Designing a minibinder against an Asgard CdvA-like protein

The target is a CdvA-like coiled-coil domain-containing protein from the Asgard group.

Target sequence: MQELFGFGTDIREVKRVLKEVYYTARDPETKEKTKELVADVIRLEEKVETLQSLYNSSRNARRILKDYKAKAFLEKSGRALSRRSESYRDKHHQIPAAHLAKYRATLEDHVEDVSEEIDSWVSDIENLDTTPSPPS

Starting binder sequence: SDEEAEREYEEAISRLRRRGISEESVEIARDFKEQFKEKGLFGSPYAIAFFIDLVEDLIEREEAA

Modelled complex:
């Protein structure tokens, strides 16, 4: 199935990179926090798939997502998530675990920001879908 | 359903056991299964797909070593 938002390839890479950090981490905090972040990324993946489903099935969704430039936003966000995950992995291999939290936090914060933006878009679409559309 | 999801996770874990994969790797799989339960992702098709890929990764890593 064609991916409408260009996000899935970047998210697959983020998941792969986070697995590497998990497999190679020796400290419990890094292991636990990275495992939690995997779950957060999977929930983000679910939200994007919901948008794809809405885009395919709702005229209001297509209009709103075009107006918000959601495709460009998600393409940019996917690349940023991928770069931040690589930075986290690279630092994980280079510096002591005690100093990793800020690199992990950069990735965590961006996952949350994108998730919140998608939630806002879904809410806007749902509000319009519960209001009858005028005839075109 | 949670029952269908449980079967998926346990079938994937049984592949680890059939291949003779280390208990350390089995515990990694169990840790993720429990995390997905705790985060409300247990029945998610995306979590299940990740879990299946995780199991395949664990097999590949051990067989390549």
């Amino acid at each position: 199935m064609q991916e409408l938002f260009g996000f899935g390839t970047d998210i697959r890479e983020v998941k792969r990179v986070l697995k590497e950090v998990y497999y190679t981490a020796r400290d419990p905090e890094t292991k636990e926090k990275t495992k939690e972040l995997v779950a957060d990324v999977i929930r983000l993946e679910e939200k994007v798939e919901t948008l794809q489903s809405l885009y395919n099935s709702s005229r209001n969704a297509r209009r709103i997502l075009k107006d918000y430039k959601a495709k460009a936003f998600l393409e940019k966000s996917g690349r940023a998530l991928s770069r931040r995950s690589e930075s986290y992995r690279d630092k994980h291999h280079q510096i002591p675990a005690a100093h990793l939290a800020k690199y992990r936090a950069t990735l965590e914060d961006h996952v949350e920001d994108v998730s919140e933006e998608i939630d806002s878009w879904v809410s806007d679409i749902e509000n319009l879908d519960t209001t009858p559309s005028p005839p075109s | 359903s949670d029952e269908e999801a449980e079967r998926e996770y346990e079938e994937a874990i049984s592949r680890l056991r059939r291949r003779g994969i280390s208990e350390e790797s089995v515990e990694i799989a169990r840790d993720f299964k429990e995390q997905f339960k705790e985060k409300g992702l247990f029945g998610s098709p995306y979590a299940i797909a990740f879990f299946i890929d995780l199991v395949e990764d664990l097999i590949e890593r051990e067989e390549a070593a």

All structures and outcomes here come from computer prediction, and none has been tested by experiment.

The D31R, Q35R variant is predicted to be a far weaker binder than the starting design, which is the current lead. In the lead, Asp31 grazes the target's Tyr22 and Lys35, while Gln35 rests against its Lys35 and Glu36. The variant has no reliable docked structure. Two new positive charges beside a target lysine could be repulsive, but their effects cannot be separated.

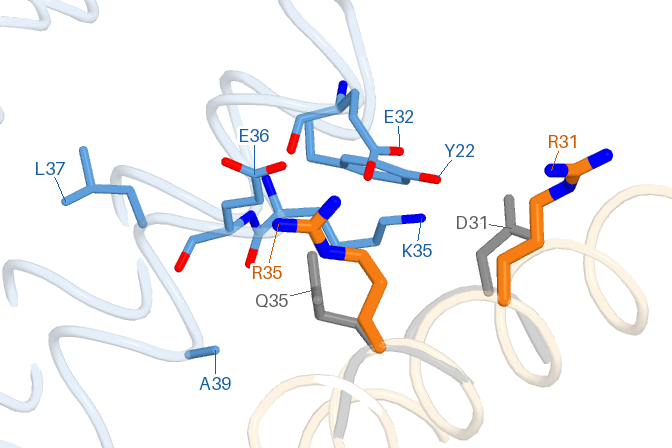
D31R and Q35R overlaid on the earlier pose near target Tyr22, Lys35 and Glu36, with old side chains gray, new ones orange and target residues blue. These views use one predicted model apiece and draw its polar contacts as dashes; the discussion ignores those that don't recur across predictions.

With I28L on the binder, predicted affinity decreases relative to the current lead. Both side chains lie against the target's Tyr22 from the binder's second helix, and the binder's Asp31 even gains contact with target Lys35. The contacts do not explain the loss, though isoleucine's branching near the backbone may fit better.

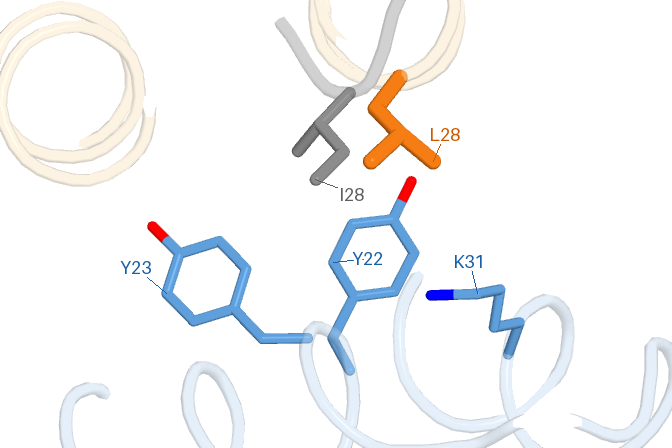
I28L beside target Tyr22 and Tyr23.

Once Y46K is in the sequence, affinity is expected to be about unchanged. Tyr46, in the binder's third helix, lies across an acidic patch formed by the target's Glu45, Glu46 and Glu49. Lysine keeps these contacts, adding a salt bridge to Glu49 and a backbone hydrogen bond with Glu46. Charge pairing may simply make up for the lost ring. The lead keeps tyrosine.

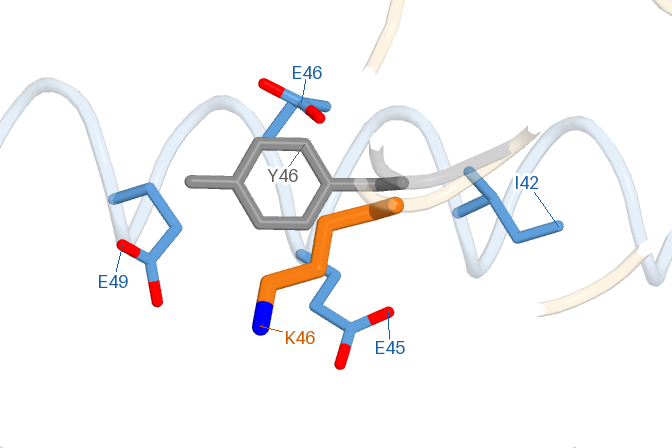
Y46K with target Glu45, Glu46 and Glu49.

The F50M, R61F variant is modelled as a much weaker binder than the current lead. In the lead's third helix, Phe50 nestles among the target's Lys15, Lys19, Val38 and Ile42, and Arg61 leans on target Tyr23. The variant cannot be placed with confidence. Flexible methionine may fill the first site less well than a rigid ring, although either mutation could be responsible.

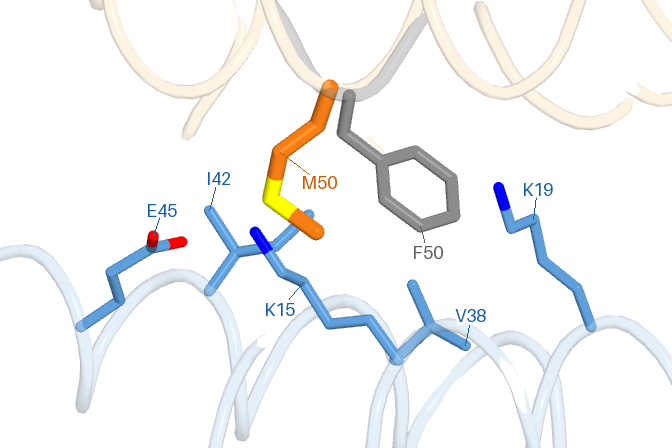
F50M overlaid on the earlier pose among target Lys15, Lys19, Val38 and Ile42.

With D31E and F36W on the binder, computed affinity falls below that of the current lead. The longer Glu31 makes a hydrogen bond to the target's Tyr22 and a salt bridge to its Lys35. Trp36, however, touches only target Ile42, where phenylalanine also reached Ala39. The binder's Phe32 loses target Val38, and its Lys39 loses a salt bridge to target Asp40. Disturbed packing may outweigh the polar gains.

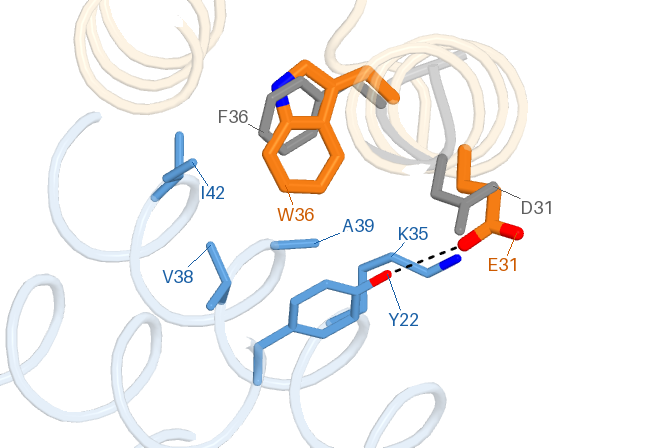
D31E and F36W near target Tyr22, Lys35, Ala39 and Ile42.

Once A47Y is in the sequence, predicted affinity is far lower. The binder's Ala47 only brushes the target's Ile42. Tyrosine presses against target Ala39 and Ile42 and hydrogen-bonds to the Ala39 backbone, but the binder's loop residue Leu41 loses contact with both. The large ring apparently displaces a neighbour that already serves this surface well.

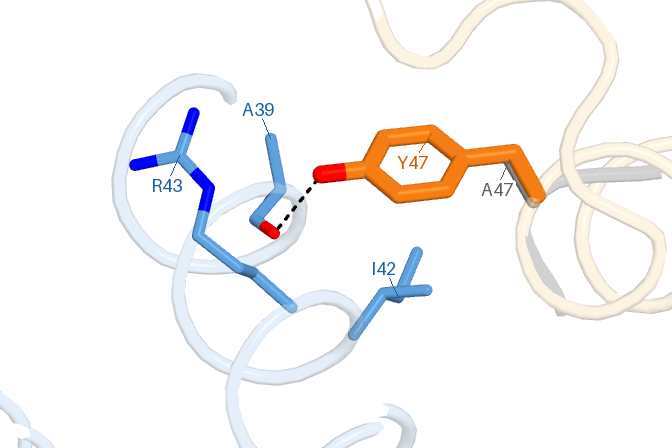
A47Y against target Ala39, Ile42 and Arg43.

The F50S, R61I variant is predicted to bind far more weakly than the current lead, and no dependable complex emerges. Small, polar serine could hardly replace the binder's Phe50 against the target's hydrophobic Val38 and Ile42. That is a plausible cause, but the simultaneous change beside target Tyr23 prevents a firm assignment.

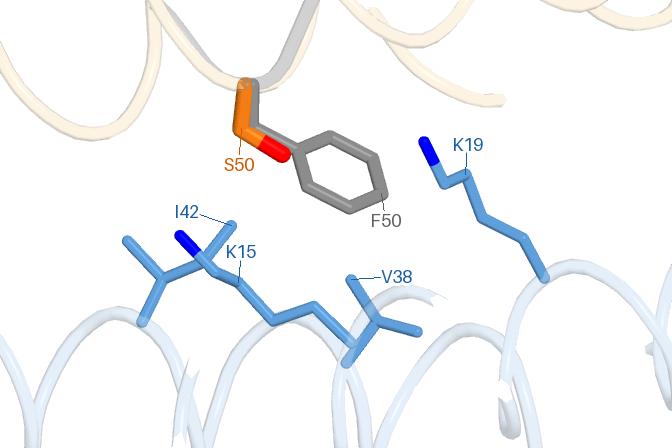
F50S overlaid on the earlier pose among target Lys15, Lys19, Val38 and Ile42.

With L58F on the binder, modelled affinity decreases relative to the current lead. Leu58, in the third helix, scarcely reaches the target's Tyr23, whereas phenylalanine makes full contact with it. The contacts leave the decline unexplained, and show that an added aromatic contact need not help.

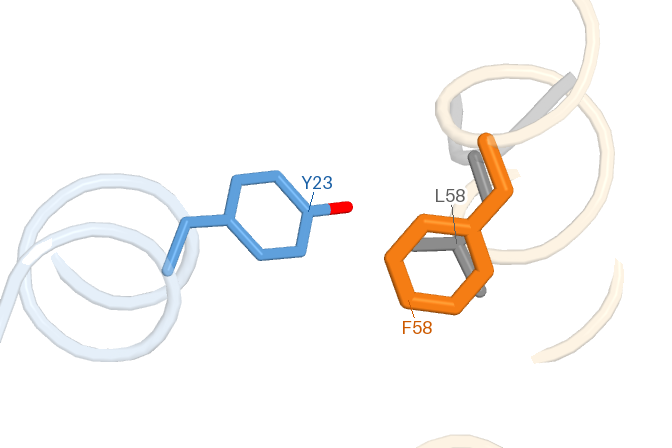
L58F next to target Tyr23.

Once F32W and R61I are in the sequence, predicted affinity is higher, and this design becomes the current lead. In the second helix, Trp32 retains phenylalanine's contacts with the target's Tyr22, Lys35 and Val38 and adds a hydrogen bond to Tyr22. Ile61 takes over from arginine against target Tyr23, and the binder's Gln35 gains a hydrogen bond to the backbone of target Lys35. Tryptophan's broad ring and its hydrogen-bond donor seem suited to this partly polar site, though the credit belongs to the pair.

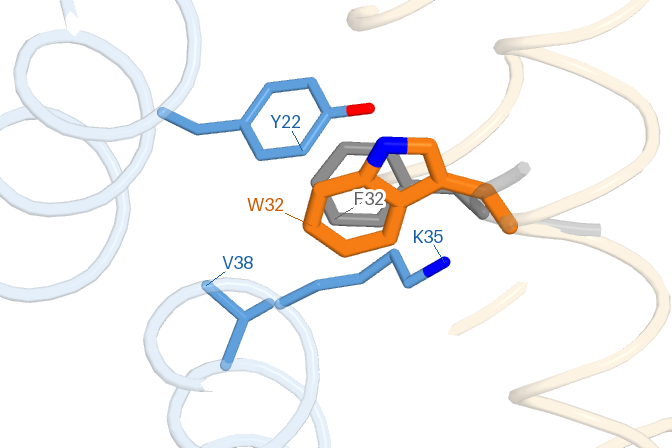
F32W with target Tyr22, Lys35 and Val38.

The W32Y variant is computed to be a far weaker binder than the current lead. The binder's Trp32 sits among target Tyr22, Lys35 and Val38, but tyrosine yields no trustworthy binding geometry. Since phenylalanine was accommodated here, ring size alone is an unlikely explanation. The hydroxyl may be forced into a spot without room or a polar partner.

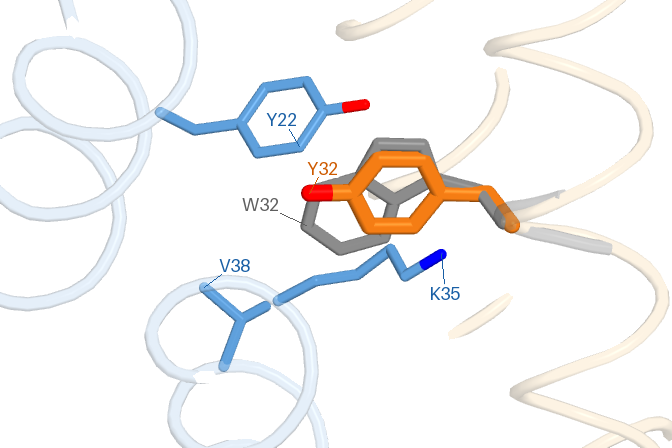
W32Y overlaid on the earlier pose near target Tyr22, Lys35 and Val38.

With Y46R and D57F on the binder, expected affinity drops below that of the current lead. Arg46 forms salt bridges with the target's Glu45 and Glu49, but loses its Glu46 and approaches the like charge of its Lys15. Phe57 touches target Lys19 and Tyr23 while giving up aspartate's salt bridge to the former and hydrogen bond to the latter. The binder's Leu54 also shifts from Tyr23 to Lys19. Either repulsion or the lost polar bonds could account for the result.

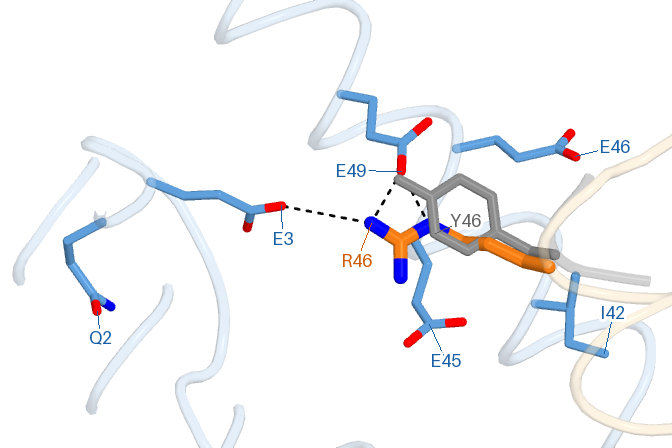
Y46R near target Glu45, Glu46 and Glu49.

Once A47V and F50N are in the sequence, modelled affinity is much lower, and the binder's placement is uncertain. Valine adds bulk near the target's Ile42, while asparagine puts a polar amide where a ring covered target Val38 and Ile42. Every design replacing the binder's Phe50 has fared badly, which suggests an anchor, although each also carried a second mutation.

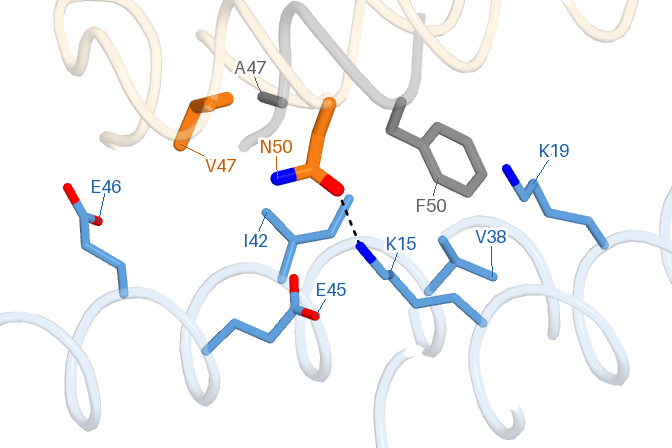
A47V and F50N near target Lys15, Lys19, Val38 and Ile42.

The Y46K variant, now made with Trp32 and Ile61 in the binder, is predicted to bind about as well as the current lead. Lysine again spans the target's three glutamates, exchanging tyrosine's hydrogen bond to Glu49 for a salt bridge. The acidic patch seems to accept either solution, and tyrosine stays.

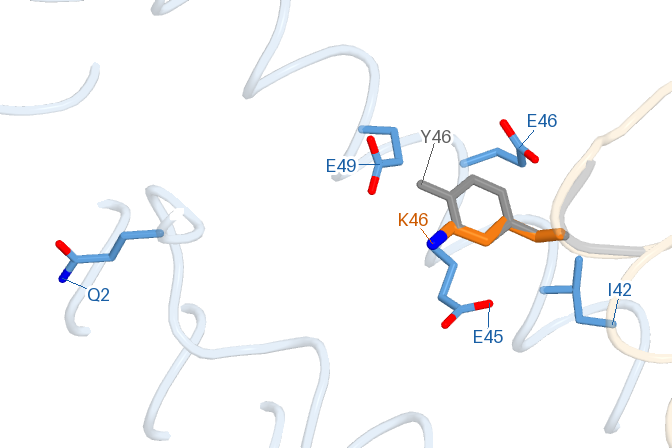
Y46K beside target Ile42, Glu45, Glu46 and Glu49.

With Q35N and L41F on the binder, computed affinity falls far below that of the current lead. The shorter Asn35 still touches the target's Lys35 but loses glutamine's hydrogen bonds to the target backbone at Lys35 and Glu36. Phe41 meets the same target residues as leucine: Ala39, Ile42 and Arg43. Lost bonds or crowding at the loop could be to blame.

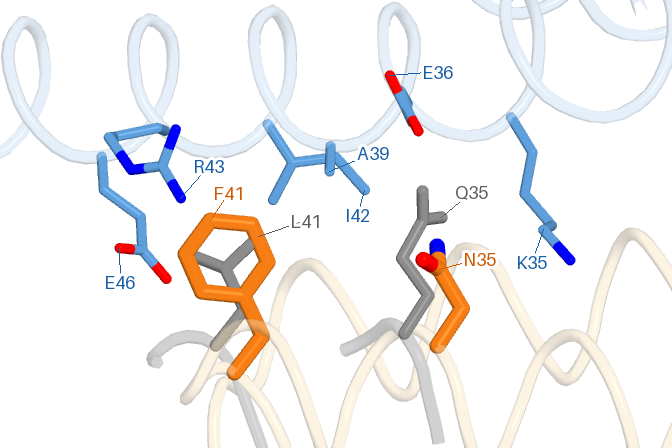
Q35N and L41F along target Lys35, Glu36, Ala39, Ile42 and Arg43.

Once Q35N alone is in the sequence, predicted affinity is essentially unchanged, so it is not adopted. Here the binder's Asn35 keeps both the contact with target Lys35 and the hydrogen bond to its backbone. This points to L41F, alone or in combination, as the source of the previous loss, perhaps because a rigid ring fits poorly in leucine's place.

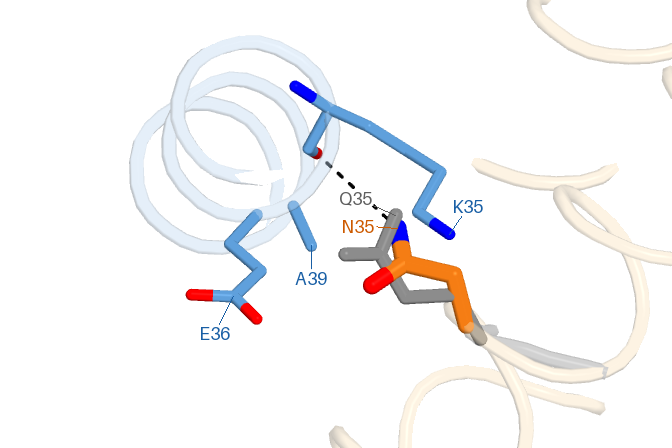
Q35N near target Lys35, Glu36 and Ala39.

The L54I, I61M variant is modelled as comparable to the current lead in binding, and is set aside. Both binder positions stay against the target's Tyr23, and Ile54 also reaches its Lys19. Elsewhere, the binder's Gln35 loses its bonds to the target backbone, and its Lys39 nears the positive target Arg43. Small gains and losses may cancel.

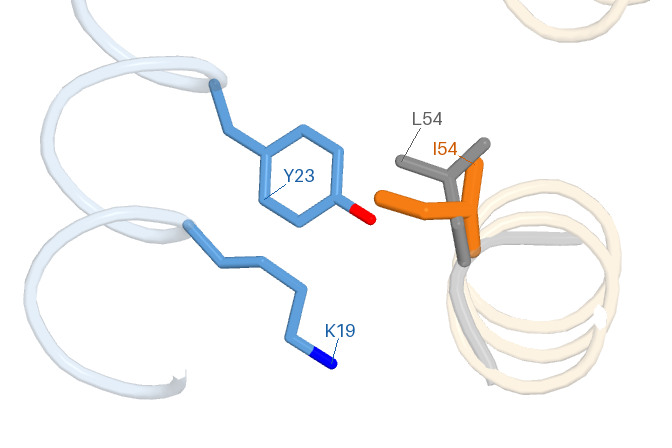
L54I beside target Lys19 and Tyr23.

With I61L on the binder, expected affinity roughly matches that of the current lead. Leucine rests on the target's Tyr23 just as isoleucine does, suggesting that this position near the binder's end is indifferent to branching. Isoleucine is retained.

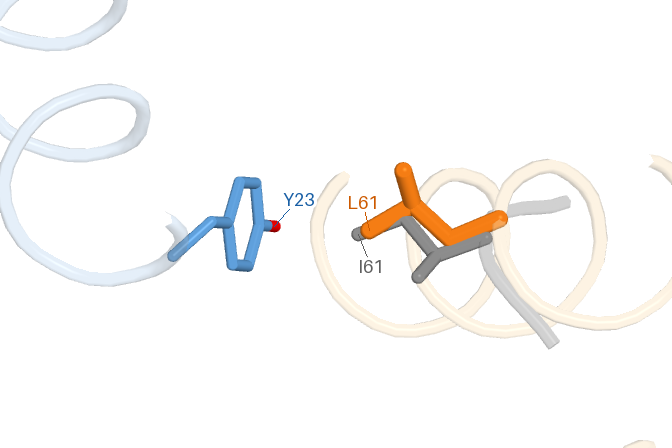
I61L against target Tyr23.

Once W32F and D53E are in the sequence, predicted affinity is lower. Phe32 keeps the contacts with target Tyr22, Lys35 and Val38 but lacks the hydrogen bond to Tyr22, and the binder's Gln35 loses its bond to the Lys35 backbone. Glu53 forms a salt bridge with target Lys19, which aspartate hardly reached. The result fits a preference for tryptophan, though a cost from Glu53 cannot be excluded.

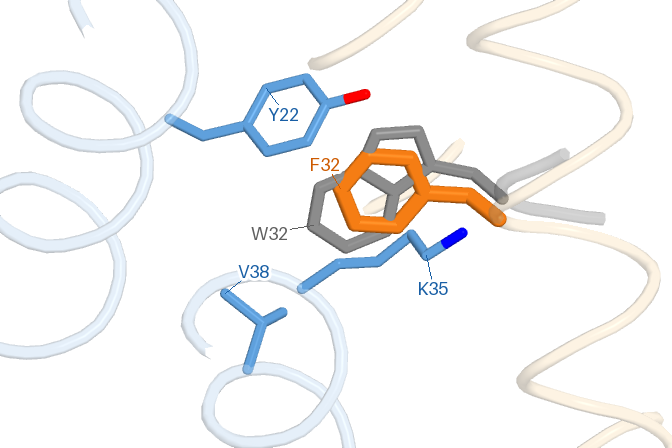
W32F among target Tyr22, Lys35 and Val38.

The Q35F variant is predicted to be a stronger binder than the current lead, and replaces it. Phenylalanine gives up glutamine's hydrogen bonds to the target backbone and instead lies across target Lys35, Glu36 and Ala39. The binder's Lys39 trades contact with Ala39 for a salt bridge to Glu36, while its Leu54 leaves target Tyr23. The ring probably gains by covering the alanine and the hydrocarbon stems of the charged residues.

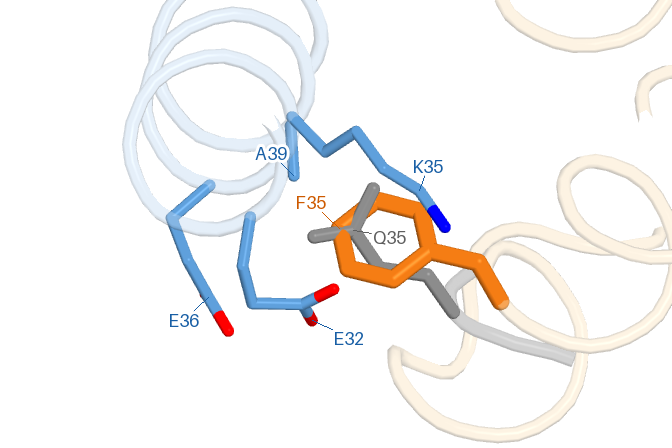
Q35F across target Lys35, Glu36 and Ala39.

This last design, carrying F32W, Q35F and R61I, is the best overall. It has a confidently modelled interface and is predicted to bind far better than the starting design.

Final binder sequence: SDEEAEREYEEAISRLRRRGISEESVEIARDWKEFFKEKGLFGSPYAIAFFIDLVEDLIEIEEAA

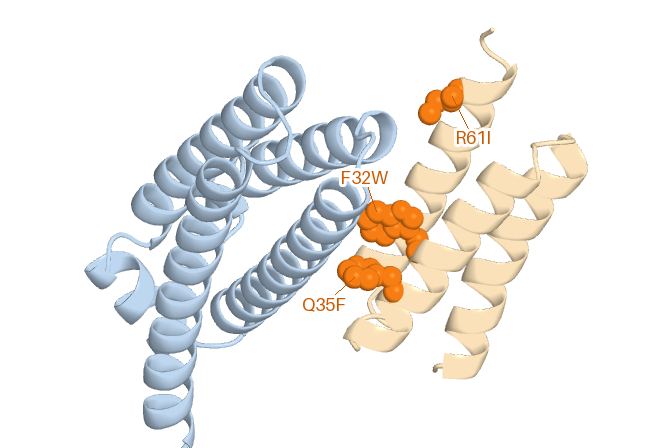
The final complex, with the target pale blue, the binder pale orange and side chains that differ from the start as orange spheres.

Against this target, the predictions favor aromatic rings laid along the helical surface: the binder's Trp32 on target Tyr22, Lys35 and Val38, its Phe35 on Lys35, Glu36 and Ala39, and probably its Phe50 among Lys15, Lys19, Val38 and Ile42. Trp32's hydrogen bond is absent from the final model, so its shape may matter more. Around these rings, the predictions favor keeping the binder's Ile28, Phe36, Leu41 and small Ala47. Binder position 46 accepts tyrosine or lysine against the target's glutamates, and position 61 accepts isoleucine or leucine against its Tyr23. The binder's Asp31 and Asp57 complement target Lys35 and Lys19, although neither was changed alone.

The predictions disfavor tyrosine at binder position 32, leucine at 28, arginines together at 31 and 35, and bulky rings at 41, 47 or 58. Extra salt bridges never sufficed on their own, and both advances came with larger rings on the binder's second helix, facing the surface around target Lys35.